Mutating a minibinder against an archaeal FAS1 domain protein

The target is a FAS1 domain-containing protein from Archaea.

Target sequence: MINQPQSDIMTVLMGMNETDTAKSMMVTGSIDRVLSRGTHTVFAPGETVIREMDADREQISALTNYMHTANQTMQGFITDSMVMPADMARGKTITMLNGKTLSASSKDGTLMLDGARITRAIQATNGMIYVIDSIPGQ

Starting binder: SPPFFPILSFDEAMELLEPAEGGSDDEVLEAARAFLNYLRGNPPPDRERAARAQAHAERLVEEYEARQ

In silico complex, binder last:
């Protein structure tokens, strides 16, 4: 039943339509450079999540500030290890690239990350992609 | 909670690149690189405008890298 993954994380993300804003932020922030080496797990917010985020809109005064903010924001959704669904269900504590720690769990057969529900899990050649339906820790 | 990061439109990104071109060599180089990243993640529907903007930013990177 399970085939070998055929595409790396960024290639899979570029082919998905439910994470358009998250993938745009990752490319804008040069996260594809971070993902080019080693193994990673990406927790990608879906488009519904992005539209519902109520955060202070930054005053964008320079492209370099924009790029750095996109990079720093997305580092909170990426970890430098392969986190499999079984690891999530076991309750692994996950340290993100920005140093934030989040707790995985399973609730009634649904994988969770600090209260955010995992709606999809996709294995890539260099790691895992999980789509989340809310921002963890909210 | 982390703030939502708004996506700049192509015109807004262009408006940020133009003033940066009058800055120091480092400022020009960093802005041109940031613009190319933006464009990769946010391709506008007008492919000809996008291609000209990309070529412009690529020339800036090449020129300002040569200056060190």
């Amino acid at each position: 039943m399970i085939n070998q993954p055929q595409s790396d994380i960024m290639t899979v993300l570029m082919g998905m339509n439910e994470t358009d804003t998250a993938k745009s932020m990752m490319v804008t922030g040069s996260i594809d450079r971070v993902l080019s080496r080693g193994t990673h797990t990406v927790f990608a917010p879906g488009e519904t999540v992005i539209r519902e985020m109520d955060a202070d809109r930054e005053q964008i005064s320079a492209l370099t500030n924009y790029m750095h903010t996109a990079n720093q924001t997305m580092q909170g959704f990426i970890t430098d290890s392969m986190v499999m669904p079984a690891d999530m269900a076991r309750g692994k504590t996950i340290t993100m690239l920005n140093g934030k720690t989040l707790s995985a769990s399973s609730k009634d057969g649904t994988l969770m990350l600090d209260g955010a529900r995992i709606t999809r899990a996709i294995q890539a050649t260099n790691g895992m992609i999980y789509v989340i339906d809310s921002i963890p820790g909210q | 909670s982390p703030p939502f990061f708004p996506i700049l439109s192509f015109d807004e990104a262009m408006e940020l690149l133009e003033p940066a071109e009058g800055g120091s060599d480092d400022e020009v180089l960093e802005a041109a690189r940031a613009f190319l990243n933006y464009l990769r993640g946010n391709p506008p529907p007008d492919r000809e405008r996008a291609a000209r903007a990309q070529a412009h930013a690529e020339r800036l990177v090449e020129e300002y890298e040569a200056r060190q």

All structures and changes in binding described here are computed predictions, not measurements.

The starting binder is the first parent sequence. Its L16 lies against target S61, A62 and L63, and its A34 against L63 and M67. What does L16F/A34R do?

Prediction: The mutant destabilizes the complex and cannot be placed reliably on the target. A bulky ring or a long, charged side chain may fit poorly around target L63, but either mutation could be responsible.

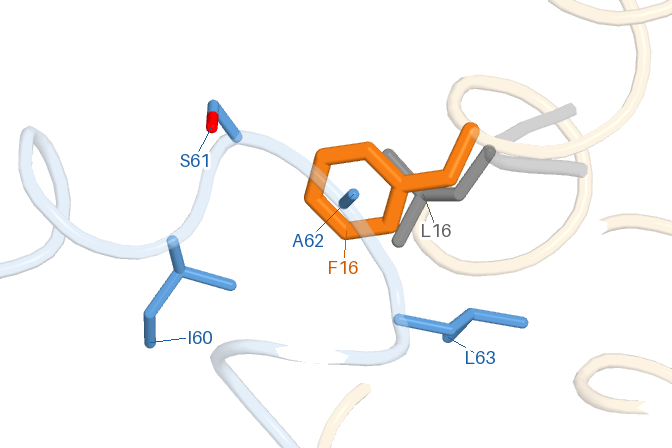
L16F beside target I60, S61, A62 and L63, with the old side chain gray, the new one orange and target residues blue. In every panel, a dashed line is a polar contact in that particular model; the discussion ignores those that don't recur across predictions.

Binder L8, in the N-terminal loop, contacts target I60 and Y66 and hydrogen-bonds to Y66 through its backbone. G41, in helix 2, grazes target S24 and V27. How does L8I/G41S fare?

Prediction: This pair destabilizes the complex, leaving the binding geometry uncertain. Isoleucine branches closer to the backbone than leucine and could disturb the loop, although the serine may also contribute.

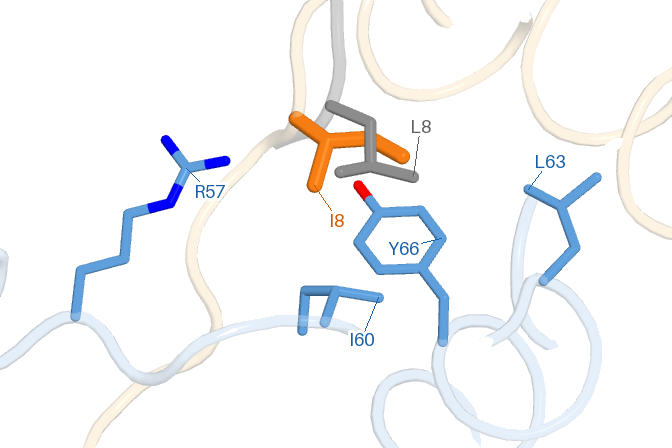
L8I with target R57, I60, L63 and Y66.

In helix 1, binder A13 just reaches target L63. What happens with A13L?

Prediction: The larger side chain destabilizes the complex, and no dependable arrangement emerges. There is probably too little room for leucine here.

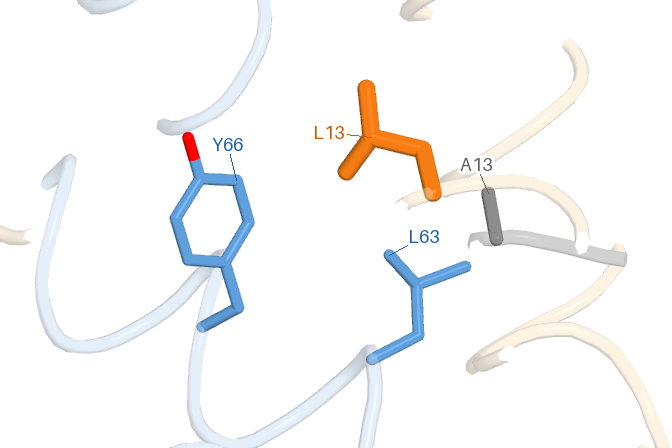
A13L with target L63 and Y66.

Neither binder P19 in helix 1 nor H56 in helix 3 keeps a steady contact with the target. What is the effect of P19K/H56Y?

Prediction: The mutant stabilizes the complex and becomes the parent sequence. K19 brushes target S61, Y56 makes no lasting contact, and the backbone of binder I7 gains a hydrogen bond to target R57. Replacing proline may relax the helix, but the two mutations' effects cannot be separated.

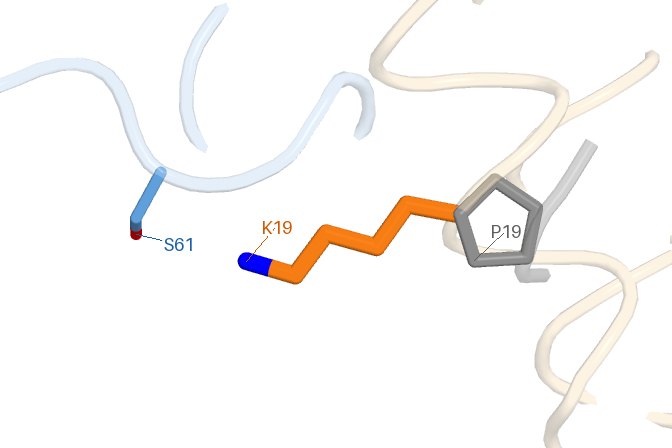
P19K with target S61.

Binder L8 rests against target I60 and Y66, while F35 in helix 2 contacts target L63. What follows from L8I/F35K?

Prediction: The complex is greatly destabilized, and the binder's position is unresolved. Both mutants containing L8I lose ground, so the steeper drop here may reflect a charge placed against nonpolar L63, though the parent sequences also differ.

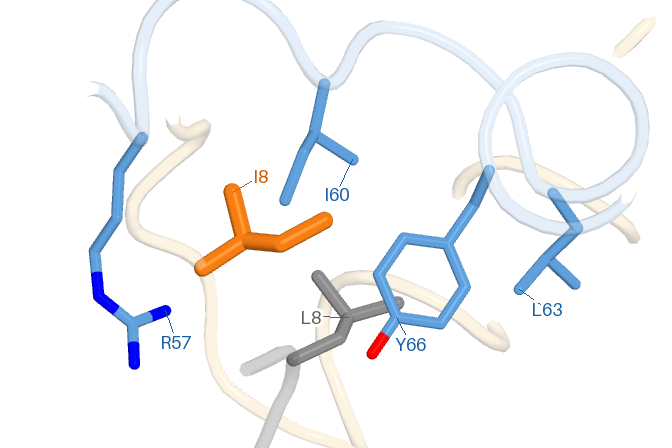
L8I with target R57, I60, L63 and Y66, the mutant overlaid on the earlier design's pose.

Binder A31, in helix 2, lightly touches target L63 and T64, and G41 does the same with S24 and V27. How does A31S/G41A compare?

Prediction: Together these mutations stabilize the complex, and both enter the parent sequence. S31 settles against target L63 and A41 against S24 and V27, while binder N42 loses its hydrogen bond to target T28. Alanine plausibly fills a small gap and steadies the helix, but the gain could come from either site.

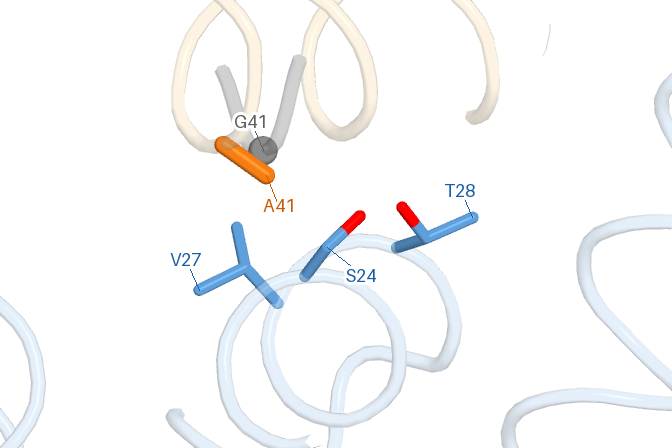
G41A with target S24, V27 and T28.

Binder N37, in helix 2, sits against target T28 and hydrogen-bonds to its backbone and to S30. What does N37D change?

Prediction: It strongly destabilizes the complex. D37 contacts target V27 but makes neither hydrogen bond. Asparagine's amide can donate a hydrogen bond to a backbone carbonyl and aspartate's carboxylate cannot, which probably explains much of the loss.

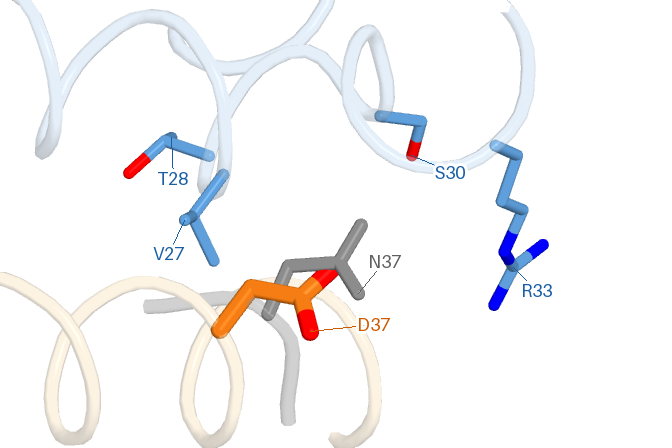
N37D with target V27, T28, S30 and R33.

Binder E30, also in helix 2, skims target T64, and N37 has its bonds to target T28 and S30. What about E30D/N37D?

Prediction: A large destabilization results. Binder D30 still skims target T64, and D37 has only faint contact with target V27, T28, S30 and M67. N37D alone is enough for a loss of this kind, so little can be learned about E30D.

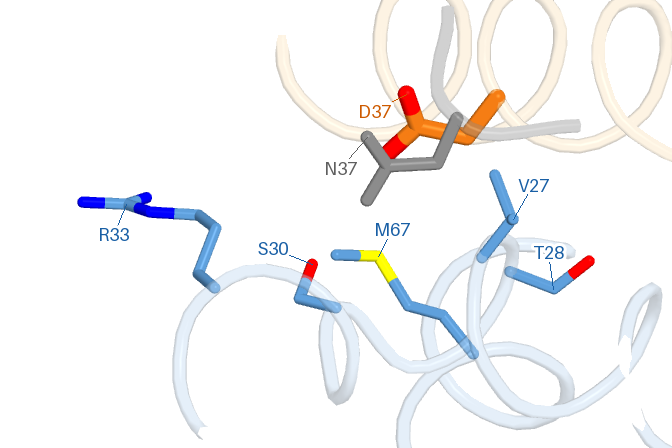
N37D with target V27, T28, S30, R33 and M67.

Binder F4, in the N-terminal loop, lies against target I50 and M53, and its backbone hydrogen-bonds to R57. A41 meets target S24 and V27. How does F4M/A41V behave?

Prediction: The combination destabilizes the complex. M4 keeps only the contact with target I50, while V41 adds M14 to its neighbors. Valine is less suited to a helix than alanine and may crowd the site, though the lost contacts at position 4 could also matter.

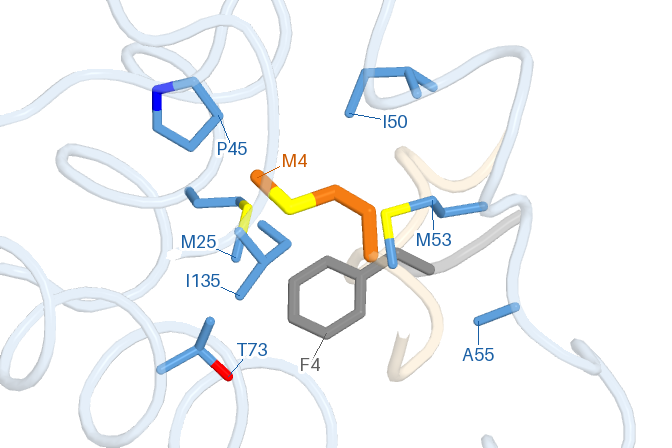
F4M with target M25, P45, I50, M53, A55, T73 and I135.

Binder I7, in the same loop, has glancing contacts with target T21, S24 and Y66, and A41 nestles against S24 and V27. What comes of I7V/A41S?

Prediction: The complex is destabilized. Yet the V7 backbone hydrogen-bonds to target R57, and S41 keeps both neighbors and adds a hydrogen bond to S24. These contacts do not explain the loss.

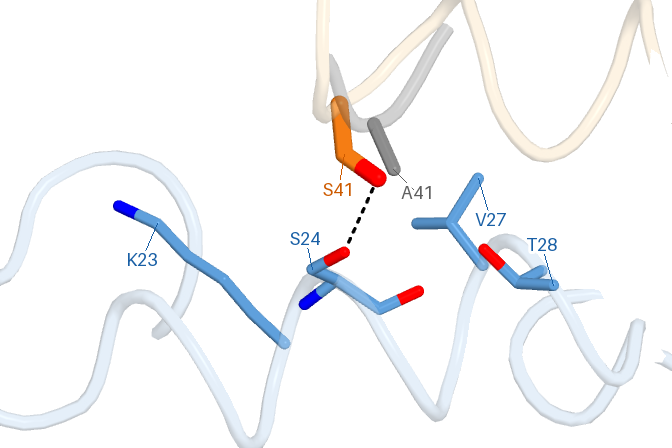
A41S with target K23, S24, V27 and T28.

Binder F4 engages target I50, M53 and R57, and L17 in helix 1 leans on target L63. Does F4R/L17Q make a difference?

Prediction: Stability is essentially unchanged, and the parent sequence stays. R4 only grazes target D54, and Q17 only grazes L63. Binder A34 gains contact with target T64 as S31 loses L63. Neither F4 nor L17 seems indispensable, although opposing effects could be cancelling.

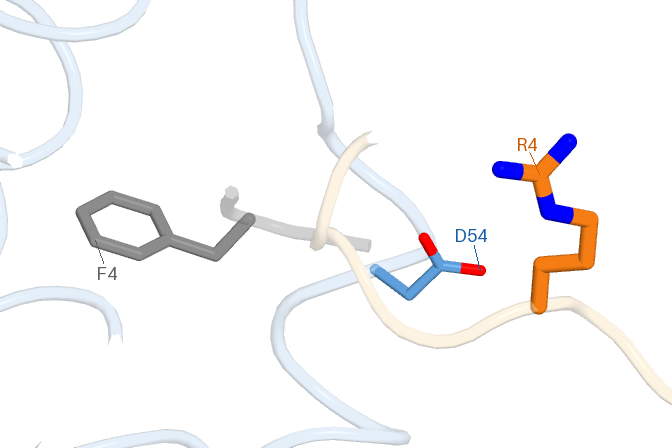
F4R with target D54, the old binder overlaid on the new pose.

Binder L8 has its side chain against target I60 and Y66 and its backbone bonded to Y66. What does L8K do?

Prediction: Lysine here severely destabilizes the complex, and no trustworthy binding mode is found. A charge probably suits this hydrophobic patch poorly. Together with the L8I mutants, this suggests that both leucine's nonpolar character and its shape matter.

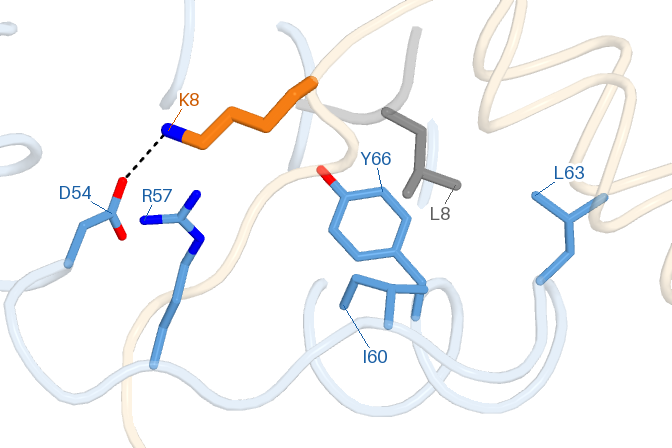
L8K with target D54, R57, I60, L63 and Y66.

S1, at the tip of the binder, has no persistent target contact. How does S1P fare?

Prediction: The complex is about as stable as before, and the mutation is not kept. P1 brushes target Q138, and binder F4 gains contact with target I135. The terminus is probably too mobile for this to count for much.

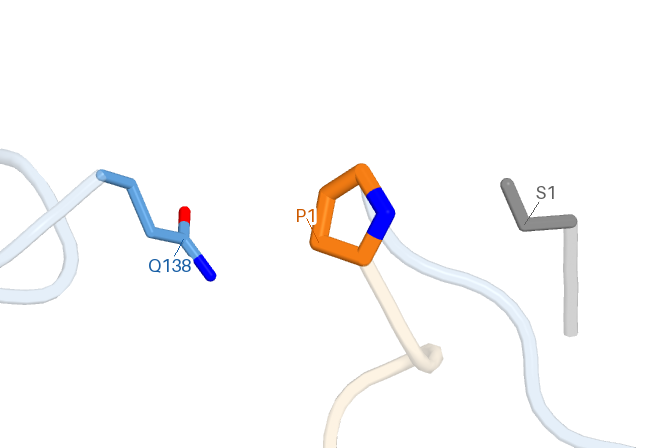
S1P with target Q138, the old binder overlaid on the new pose.

Binder N37 links the backbone of target T28 with S30. What happens with N37Y?

Prediction: Tyrosine destabilizes the complex. Y37 spreads over target V27, T28, S30 and M67 and still hydrogen-bonds to S30, but the bond to the T28 backbone is gone. Binder P6 gains contact with target M53, and S31 loses L63. Broader contact apparently cannot replace the missing bond.

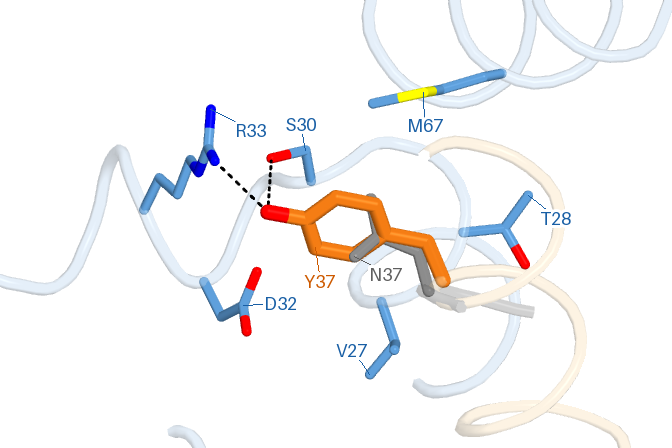
N37Y with target V27, T28, S30, D32, R33 and M67.

Besides hydrogen-bonding to target T28 and S30, binder N37 fits closely against T28. What is the effect of N37L?

Prediction: The swap destabilizes the complex. L37 stays against target T28 but forms no hydrogen bonds. Leucine is close to asparagine in shape, so the amide is likely what matters. Aspartate may cost more than leucine or tyrosine because it also brings a charge into the interface.

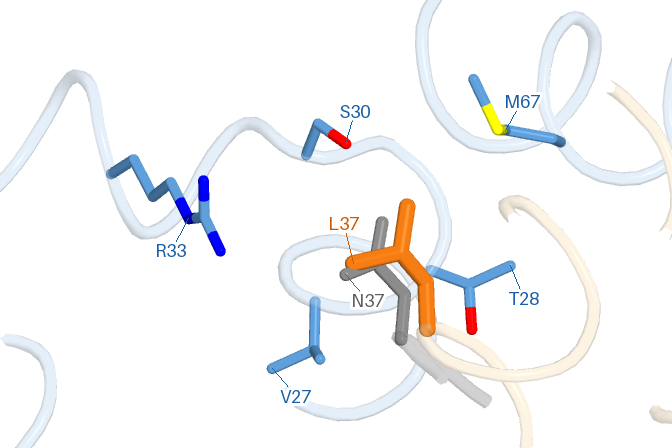
N37L with target V27, T28, S30, R33 and M67.

Binder F10, in helix 1, makes no steady contact with the target. What does F10L bring?

Prediction: This mutation greatly stabilizes the complex and is kept. L10 has no steady target contact either, and binder P6 loses its contact with target R57, so the contacts do not account for the gain. Leucine may improve the binder's own packing or the way it holds its N-terminal loop.

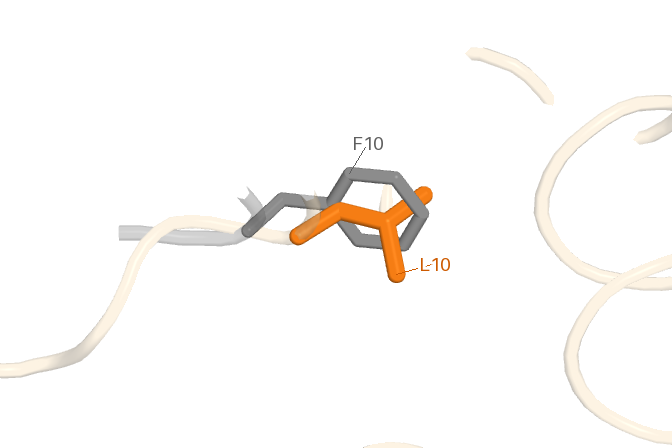
F10L, with no target residue near enough to be drawn.

The best design carries F10L/P19K/A31S/G41A/H56Y and is predicted to form a much more stable complex than the starting binder, with a confidently modelled interface.

Final binder: SPPFFPILSLDEAMELLEKAEGGSDDEVLESARAFLNYLRANPPPDRERAARAQAYAERLVEEYEARQ

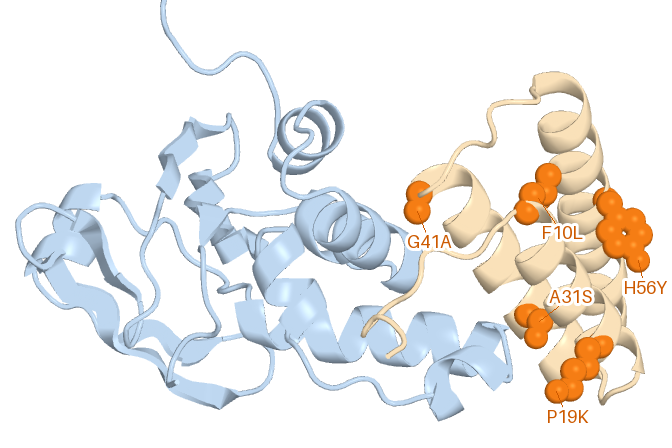
The whole final complex, with the target pale blue, the binder pale orange and side chains that differ from the start as orange spheres.

The predictions favor a binder that covers the target's hydrophobic surface around Y66 and L63. In the final model, binder F5 lies against target T21, M25, Y66, T69 and A70, while P6 and L8 hydrogen-bond to Y66 through their backbones. Binder L16, L17, S31, A34 and F35 gather around target L63, and K19 bonds to the backbone of target S61. Leucine is favored at binder position 8 and a small side chain at 13. Lysine at 8 and leucine at 13 are disfavored, as, less certainly, are isoleucine at 8, phenylalanine at 16 and positive charges at 34 and 35.

Around target T28, the predictions favor asparagine at binder position 37, bonded to the T28 backbone and S30, over tyrosine, leucine and especially aspartate. Nearby, binder R40 forms a salt bridge with target D32, and N42 hydrogen-bonds to S24. Alanine appears to suit position 41, though it is only tested alongside other mutations. Positions 1, 4 and 17 look more tolerant, and away from the interface the predictions strongly favor leucine over phenylalanine at position 10.